User: The target is ribosomal protein uS15 from Escherichia coli: MSLSTEATAKIVSEFGRDANDTGSTEVQVALLTAQINHLQGHFAEHKKDHHSRRGLLRMVSQRRKLLDYLKRKDVARYTQLIERLGLRR

The starting binder is a nanobody: QVQLVESGGALVQPGGSLRLSCAASGFTDEKTGMRWYRQAPGKEREWVATITAKGIITAYEDSVKGRFTISRDDARNTVYLQMNSLKPEDTAVYYCAKDLNPSYFRIGIRSWGQGTQVTVSS

Folding the sequences together gives this model.
């Protein structure tokens, strides 16, 4: 699954330090979260798509690795990000 | 400071629908989204849904997923919670909340509304 150019730009604008901040950990996690949410909706309608299911699991694992990295590097940034994305209850 | 006003709470029958509104005024922040919480009598306030500032990402508590939808009206600084297939367990005071600008604040700082009562009973 891929996000549209417009959706990507909106995520970079919202989660980056500036409009050109496409590689920061926050942006990468936000992009993965949007992709994960999209695929989870797909599975509610197409439960037998095992190829997309494996892709979803890989993205969830990738997001966890990035979040673990951010938590080690900067707890304040980590906590803020998970709150903004609704990943913290 | 931002001011939040919830509205739309009502008494409804099980299976019914209701739309809550959260209007924000005062200090506004384009980098933070809005959240809905609810608090039933004698219980702690619990998270229900989140929408990010640009509306691209939404998240929901498991018990409401598929029944509740959070959305926003960018032009009016208003966020909605559409609640379908309501159950008695959804009875609570519903609050909206806005995180403050992450550039200037430590995590956990929020503005809260006064709340709106939703009652689901037969």
């Amino acid at each position: 699954m891929s996000l549209s150019t417009e959706a990507t730009a909106k995520i970079v604008s919202e989660f980056g330090r500036d409009a050109n901040d496409t590689g920061s950990t926050e942006v990468q996690v936000a992009l993965l979260t949007a992709q994960i949410n999209h695929l989870q909706g797909h599975f509610a309608e197409h439960k037998k798509d095992h190829h997309s299911r494996r892709g979803l699991l890989r993205m969830v694992s990738q997001r966890r690795k990035l979040l673990d990295y951010l938590k080690r590097k900067d707890v304040a940034r980590y906590t803020q990000l998970i709150e903004r994305l609704g990943l913290r209850r | 400071q931002v001011q939040l006003v919830e509205s739309g709470g009502a008494l409804v029958q099980p299976g019914g629908s209701l739309r809550l509104s959260c209007a924000a005024s005062g200090f506004t922040d384009e980098k933070t989204g809005m959240r809905w919480y609810r608090q039933a009598p004698g219980k702690e306030r619990e998270w229900v849904a989140t929408i990010t500032a640009k509306g691209i990402i939404t998240a929901y508590e498991d018990s409401v997923k598929g029944r509740f939808t959070i959305s926003r009206d960018d032009a009016r600084n208003t966020v909605y919670l559409q609640m379908n297939s309501l159950k008695p367990e959804d009875t609570a005071v519903y609050y909206c909340a806005k995180d403050l600008n992450p550039s200037y604040f430590r995590i956990g700082i929020r503005s809260w509304g006064q709340g709106t009562q939703v009652t689901v009973s037969s």

How does it sit?

Model: Its CDR2 loop lies against the target's helices. Binder Ala53 and Lys54 make backbone hydrogen bonds to target Glu14, while binder Ile56 and Ile57 provide hydrophobic packing. CDR3 reaches target Gln80 and Glu83. Numbering is sequential along each chain, not by an antibody scheme. All structures and binding effects here are computed, not measured.

User: The first step is Lys31→Asn with Lys54→Val. Binder Lys31 hydrogen-bonds to target Gly16 and Arg84, and binder Lys54 to target Glu14. Would you keep this variant or drop it?

Model: Either way; predicted binding hardly shifts. The nanobody moves, Asn31 only grazes the target, and Val54 rests on target Lys10. New packing by binder Tyr104 may offset the lost bonds. The starting design remains the current lead.

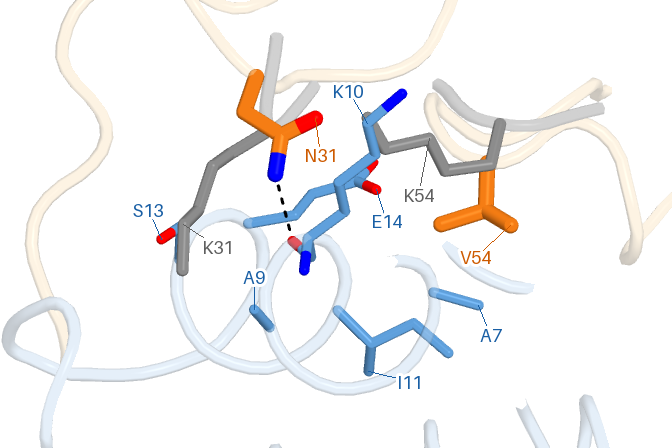
Lys31→Asn and Lys54→Val near target Lys10 and Glu14, with the old binder overlaid on the new pose, old side chains gray, new ones orange and target residues blue. Each close-up shows one of several predicted models, with close polar atoms joined by dashes; the description keeps to bonds found in a majority of the models.

User: Next come Ala53→Gly and Ile56→Arg, where the alanine touches target Glu14 and the isoleucine target Lys10 and Ile11. Is that a stronger binder or a weaker one?

Model: A weaker one, by prediction, with no reliable pose. Glycine may loosen the loop, and arginine would bring positive charge beside target Lys10.

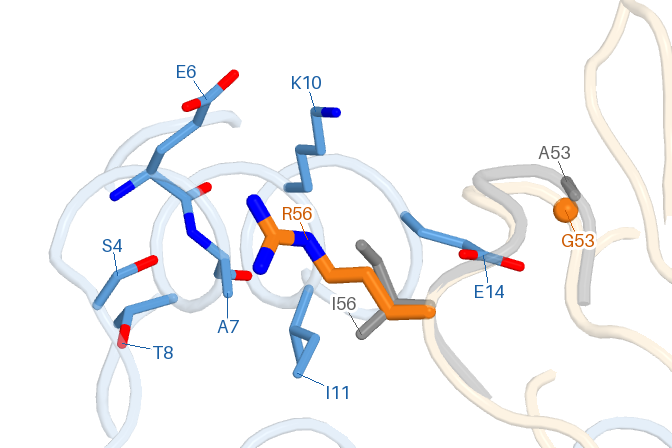
Ala53→Gly and Ile56→Arg on the earlier pose, near target Lys10, Ile11 and Glu14.

User: Suppose those same residues change by Ala53→Lys and Ile56→Glu, along with Pro102→Gln at a contact with target Gln80. What happens to binding?

Model: Predicted binding decreases. The placement is uncertain, but charged residues may suit this CDR2 patch poorly.

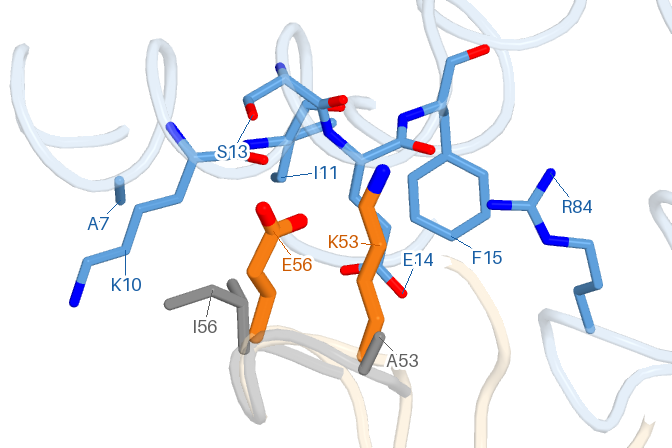
Ala53→Lys and Ile56→Glu on the earlier pose, near target Lys10, Ile11 and Glu14.

User: Tell me if Lys54→Ser, Tyr104→Val and Gly108→Pro compromise binding. Only the lysine has a steady contact, with target Glu14.

Model: They don't; they greatly strengthen predicted binding, and this becomes the current lead. Ser54 keeps the backbone bond to target Glu14, adds another through its hydroxyl, and packs against target Lys10. Val104 and Pro108 have no stable contacts but may shape CDR3, so the credit cannot be divided.

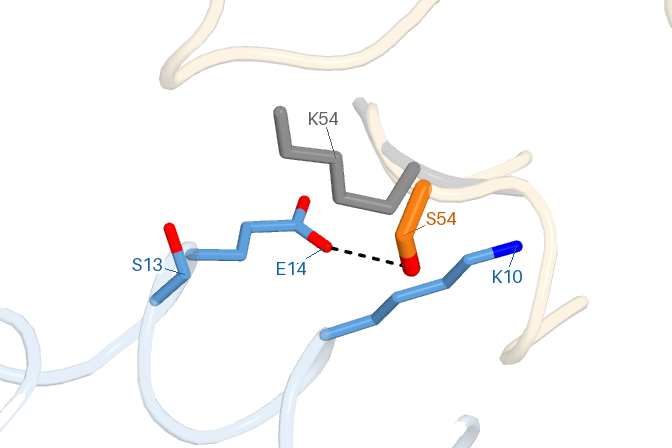
Lys54→Ser beside target Lys10, Ser13 and Glu14.

User: Report the expected outcome of Ala53→Lys with Ile57→Trp. The alanine meets target Glu14, and the isoleucine lies against target Ala30, Thr33, Ala34 and Leu85.

Model: Likely severely impaired relative to the current lead. No dependable pose emerges. Tryptophan may be too large for that helical surface, though the lysine could also be responsible.

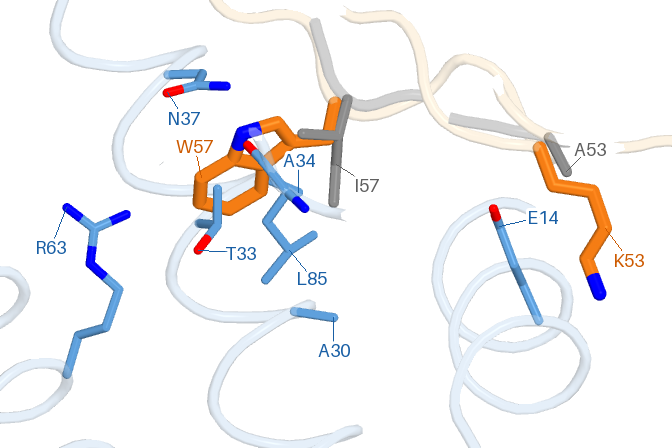
Ala53→Lys and Ile57→Trp on the earlier pose, near target Glu14, Ala30, Ala34 and Leu85.

User: Does Asn101→Thr with Arg110→Tyr improve binding? The asparagine has no steady partner, and the arginine forms a salt bridge with target Glu83.

Model: Yes, the predicted gain is large, and both are carried forward. Tyr110 hydrogen-bonds to target Glu83, while Thr101 brushes target Arg84. Binder Asp99 now forms a salt bridge with that arginine, and binder Val104 bonds to it through the backbone while packing against target Phe15. CDR3 seems to settle better as a whole.

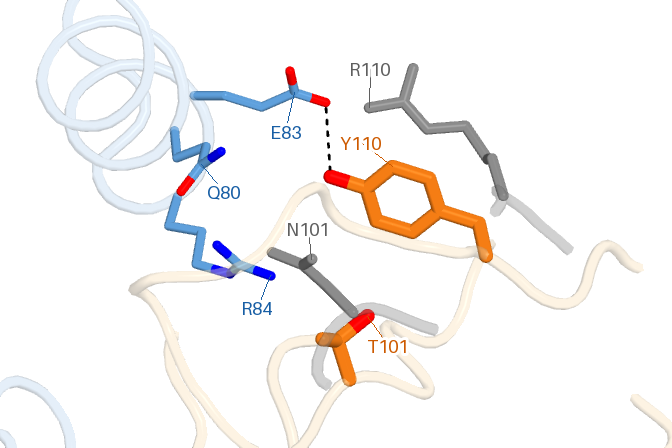
Asn101→Thr and Arg110→Tyr beside target Gln80, Glu83 and Arg84.

User: Would you keep or drop Thr52→Asn with Tyr110→Phe? The threonine rests on target Phe15, and the tyrosine bonds to target Glu83.

Model: Drop it; modelled binding suffers. Without a hydroxyl, Phe110 loses its hold. Asn52 bonds to target Glu14, but binder Ser54 stops doing so, suggesting competition for one partner.

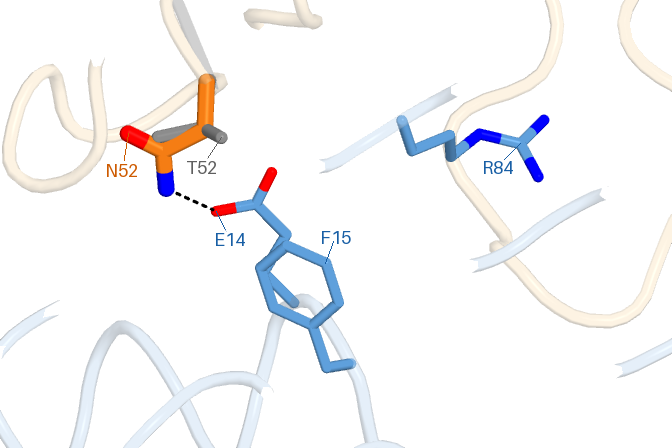
Thr52→Asn beside target Glu14, Phe15 and Arg84.

User: Take Thr50→Trp with Asp99→Tyr. The threonine skims target Arg84, with which the aspartate forms its salt bridge. Stronger or weaker than the current lead?

Model: Much weaker, as computed. Trp50 packs along target Arg84 to Gly86, and Tyr99 bonds to target Glu83. However, the salt bridge disappears, and binder Thr52 and Ile57 lose target Phe15 and Leu85 respectively. The added bulk may displace CDR2.

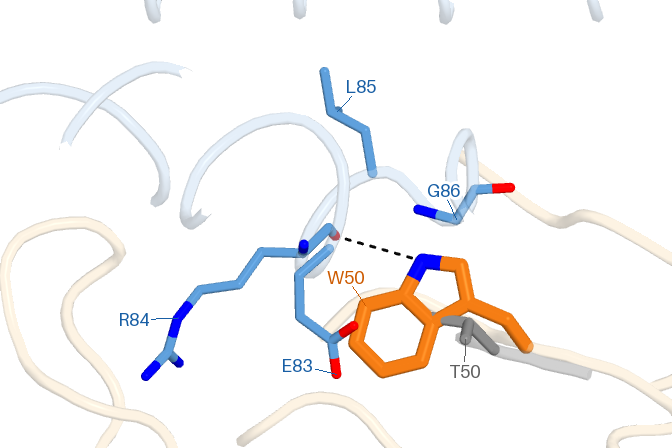
Thr50→Trp beside target Arg84, Leu85 and Gly86.

User: What happens with Thr50→Glu, Ser54→Tyr and Phe105→Asn? The threonine is near target Arg84, the serine bonds to target Glu14, and the phenylalanine covers target Gly16, Arg17 and Glu26.

Model: Expected binding drops sharply, and the nanobody cannot be placed with confidence. Removing both the small hydrogen-bonding serine and the phenyl ring plausibly weakens CDR2 and CDR3 at once.

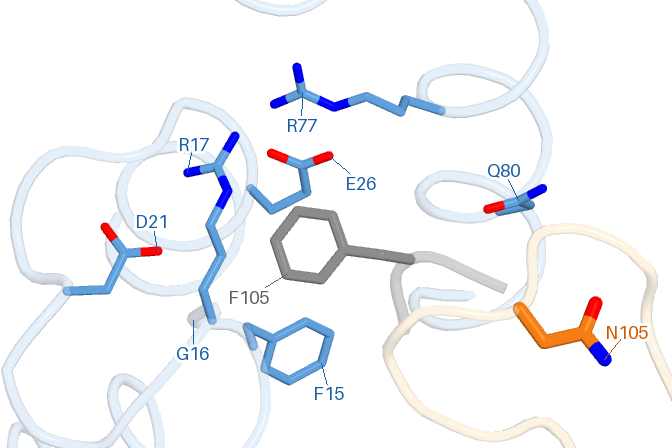
Phe105→Asn on the earlier pose, near target Gly16, Arg17 and Glu26.

User: Tell me if Ala53→Asn, Phe105→Gln and Arg106→Asn compromise binding. The alanine packs against target Glu14, the ring covers the same patch, and the arginine's backbone bonds to target Gln80 and Arg84.

Model: Yes, predicted binding is badly compromised. Gln105 leaves that patch for target Arg77. Asn53 retains only its backbone bond, and Asn106 only the bond to target Gln80. Lost aromatic packing probably contributes.

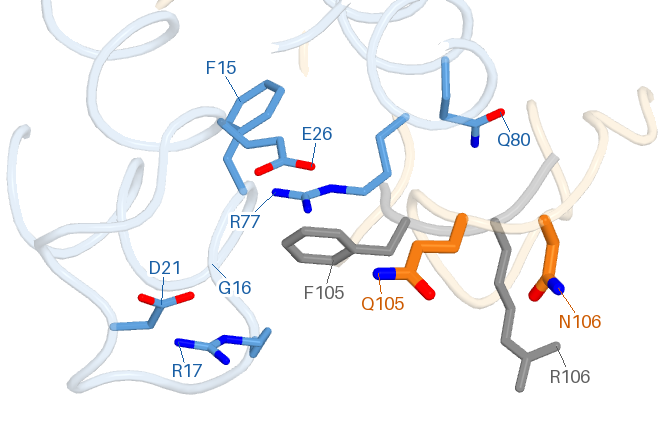
Phe105→Gln and Arg106→Asn near target Arg17, Glu26, Arg77 and Gln80.

User: Report the expected outcome of Lys31→Ser, Val104→Gly and Phe105→Tyr. The lysine now lacks a steady contact, the valine touches target Phe15 and Arg84, and the phenylalanine sits as before.

Model: Likely heavily impaired. Gly104 loses the valine's contacts, Tyr105 merely grazes target Gln80, and Ser31 brushes target Glu14. Glycine may leave the loop too flexible to seat the ring, or the added hydroxyl may fit poorly.

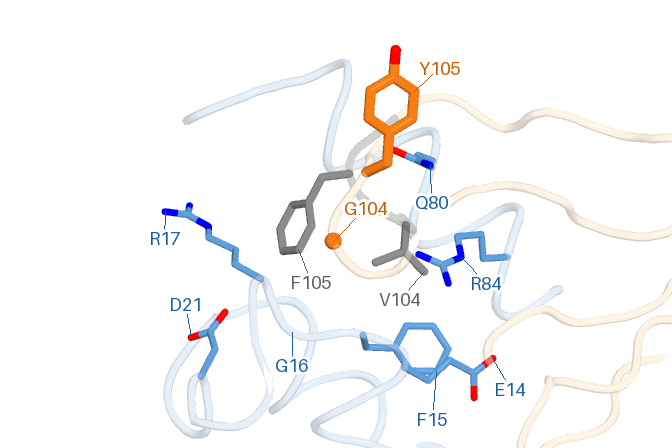
Val104→Gly and Phe105→Tyr near target Phe15, Arg17, Gln80 and Arg84.

User: Does Phe105→Ile with Arg106→Glu improve binding? These again replace the ring over target Gly16, Arg17 and Glu26 and the residue bonded to target Gln80 and Arg84.

Model: No, it makes predicted binding much worse. Ile105 makes only glancing contacts, and Glu106 keeps just the backbone bond to target Arg84. A branched side chain may be no substitute for a flat ring, although the charge reversal could matter too.

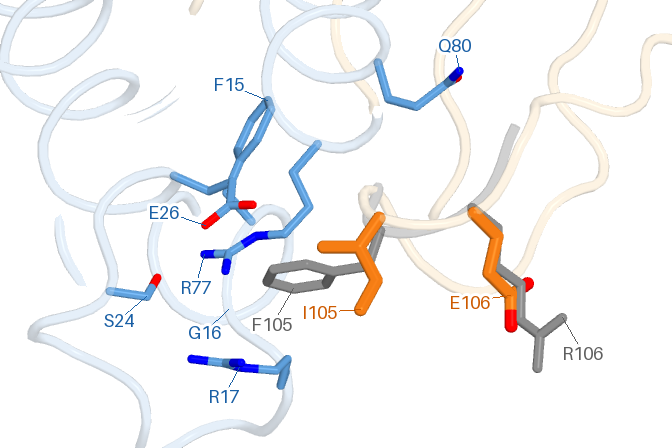
Phe105→Ile and Arg106→Glu near target Gly16, Arg17, Glu26 and Gln80.

User: Consider Ile56→Phe, Ser103→Glu and Val104→Ser. The isoleucine touches target Ala7, Lys10 and Ile11. The others make backbone bonds to target Arg84, and the valine also meets target Phe15. Keep or drop?

Model: Drop it; computed binding suffers greatly. With no trustworthy pose the cause is uncertain, but crowding at binder position 56 and lost hydrophobic packing at 104 are both plausible.

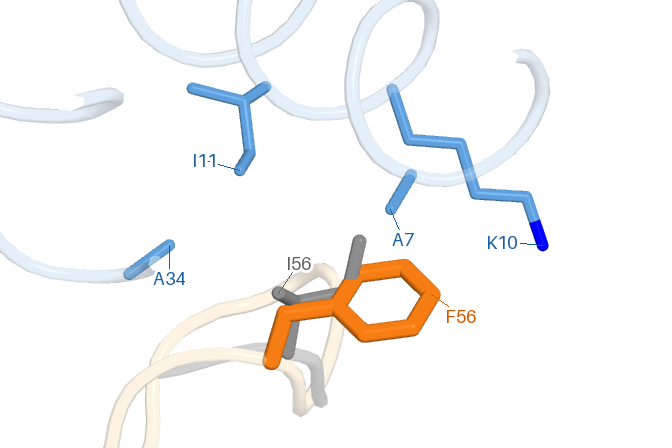
Ile56→Phe on the earlier pose, near target Ala7, Lys10 and Ile11.

User: Is Thr101→Ser with Ile107→Pro a stronger binder or a weaker one? Both old residues lightly touch target Arg84, and the isoleucine also skims target Gln80.

Model: A stronger one, by prediction, and it becomes the current lead. Ser101 hydrogen-bonds to target Arg84, and Pro107 rests against target Gln80. The smaller serine may orient its hydroxyl more easily, while proline may steady the loop.

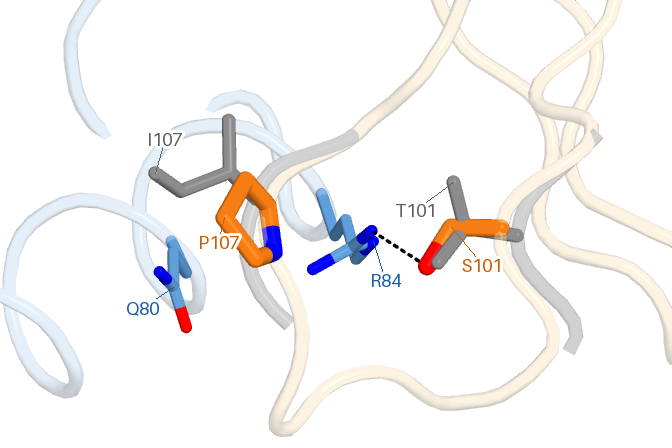
Thr101→Ser and Ile107→Pro beside target Gln80 and Arg84.

User: What happens to binding with Thr50→Arg and Val104→Ile? The threonine still grazes target Arg84, and the valine holds target Phe15 and Arg84.

Model: Modelled binding decreases. Yet Arg50 forms a salt bridge with target Glu83, and Ile104 keeps the valine's contacts while adding target Glu26. The contacts do not explain this result.

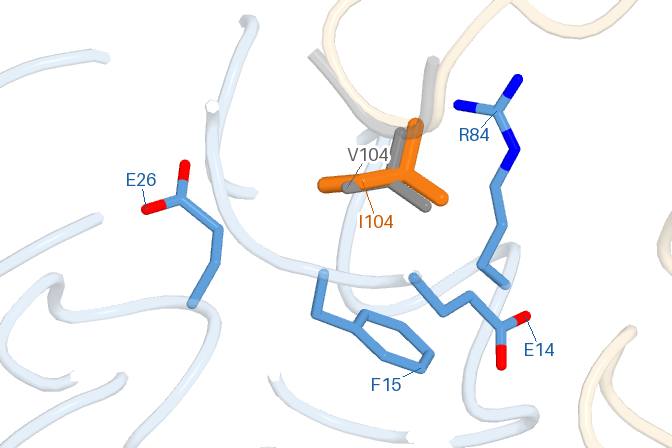
Val104→Ile beside target Phe15, Glu26 and Arg84.

User: Tell me if Asp99→Ala with Phe105→Trp compromises binding. The aspartate pairs with target Arg84, and the phenylalanine lies on target Gly16, Arg17 and Glu26.

Model: Yes, the predicted loss is large. Trp105 still covers the patch and adds hydrogen bonds to the target's backbone, but Ala99 cannot form the salt bridge. Target Arg84 also loses its bond to binder Val104 and its packing with binder Pro108, which may outweigh the additions.

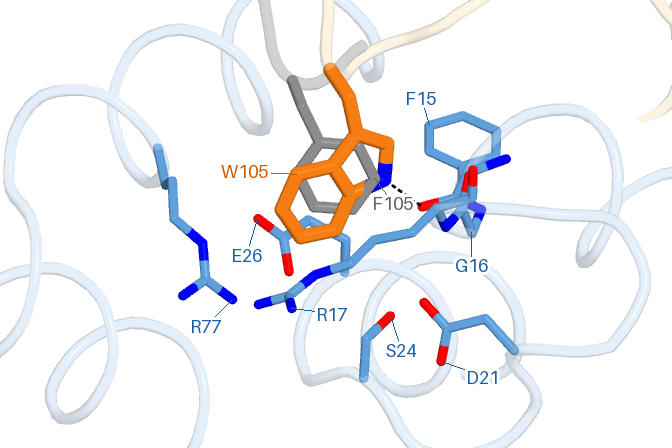
Phe105→Trp beside target Phe15, Gly16, Arg17 and Glu26.

User: Report the expected outcome of Thr52→Arg with Tyr110→Arg. The threonine touches target Phe15, and the tyrosine bonds to and packs against target Glu83.

Model: Likely strongly impaired. Arg52 and Arg110 form salt bridges with target Glu14 and Glu83 respectively. But binder Arg52 and Arg35 both sit near target Arg84, and binder Ser54 loses its backbone bond to target Glu14. Repulsion and a disturbed CDR2 are possible causes.

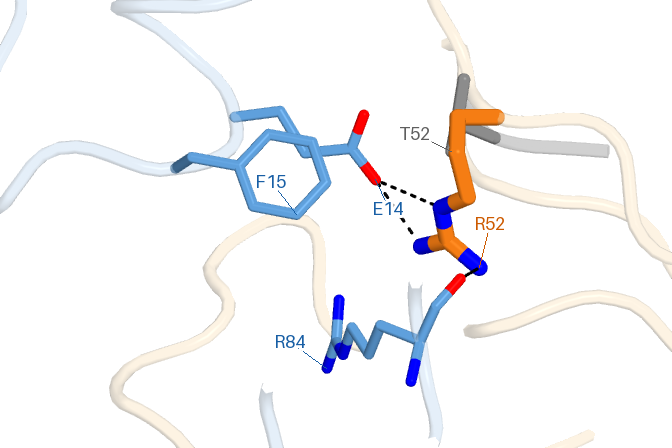
Thr52→Arg beside target Glu14, Phe15 and Arg84.

User: Which design ranks best overall?

Model: The one carrying Lys54→Ser, Asn101→Ser, Tyr104→Val, Ile107→Pro, Gly108→Pro and Arg110→Tyr. It is predicted to bind far better than the start, with a confidently modelled interface.

Its sequence is: QVQLVESGGALVQPGGSLRLSCAASGFTDEKTGMRWYRQAPGKEREWVATITASGIITAYEDSVKGRFTISRDDARNTVYLQMNSLKPEDTAVYYCAKDLSPSVFRPPIYSWGQGTQVTVSS

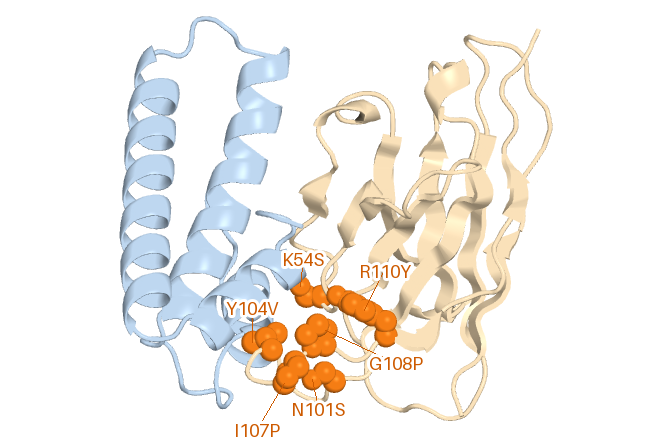
The final complex, with the target pale blue, the binder pale orange and side chains that differ from the start as orange spheres.

User: What does this target want from a binder?

Model: The substitutions come in groups, so individual preferences are inferred. In CDR2, the predictions favor small residues at binder positions 52 to 54, with Thr52 against target Phe15, and Ala53 and Ser54 bonded to target Glu14. Binder Ile56 and Ile57 supply medium-sized hydrophobic side chains for the helices.

In CDR3, they favor surrounding target Arg84 with the binder's acidic Asp99, the hydroxyl of Ser101, backbone bonds from Val104 and Arg106, and packing from Val104 and Pro108. Binder Phe105 lays a flat ring over target Gly16, Arg17 and Glu26, binder Pro107 meets target Gln80, and binder Tyr110 offers a hydroxyl to target Glu83.

They disfavor variants with bulky or charged residues at binder positions 50, 52, 53, 56 and 57, and those that replace Asp99 or Phe105. Extra contacts, even salt bridges, do not ensure better predicted binding, especially when existing bonds to target Glu14 or Arg84 are lost.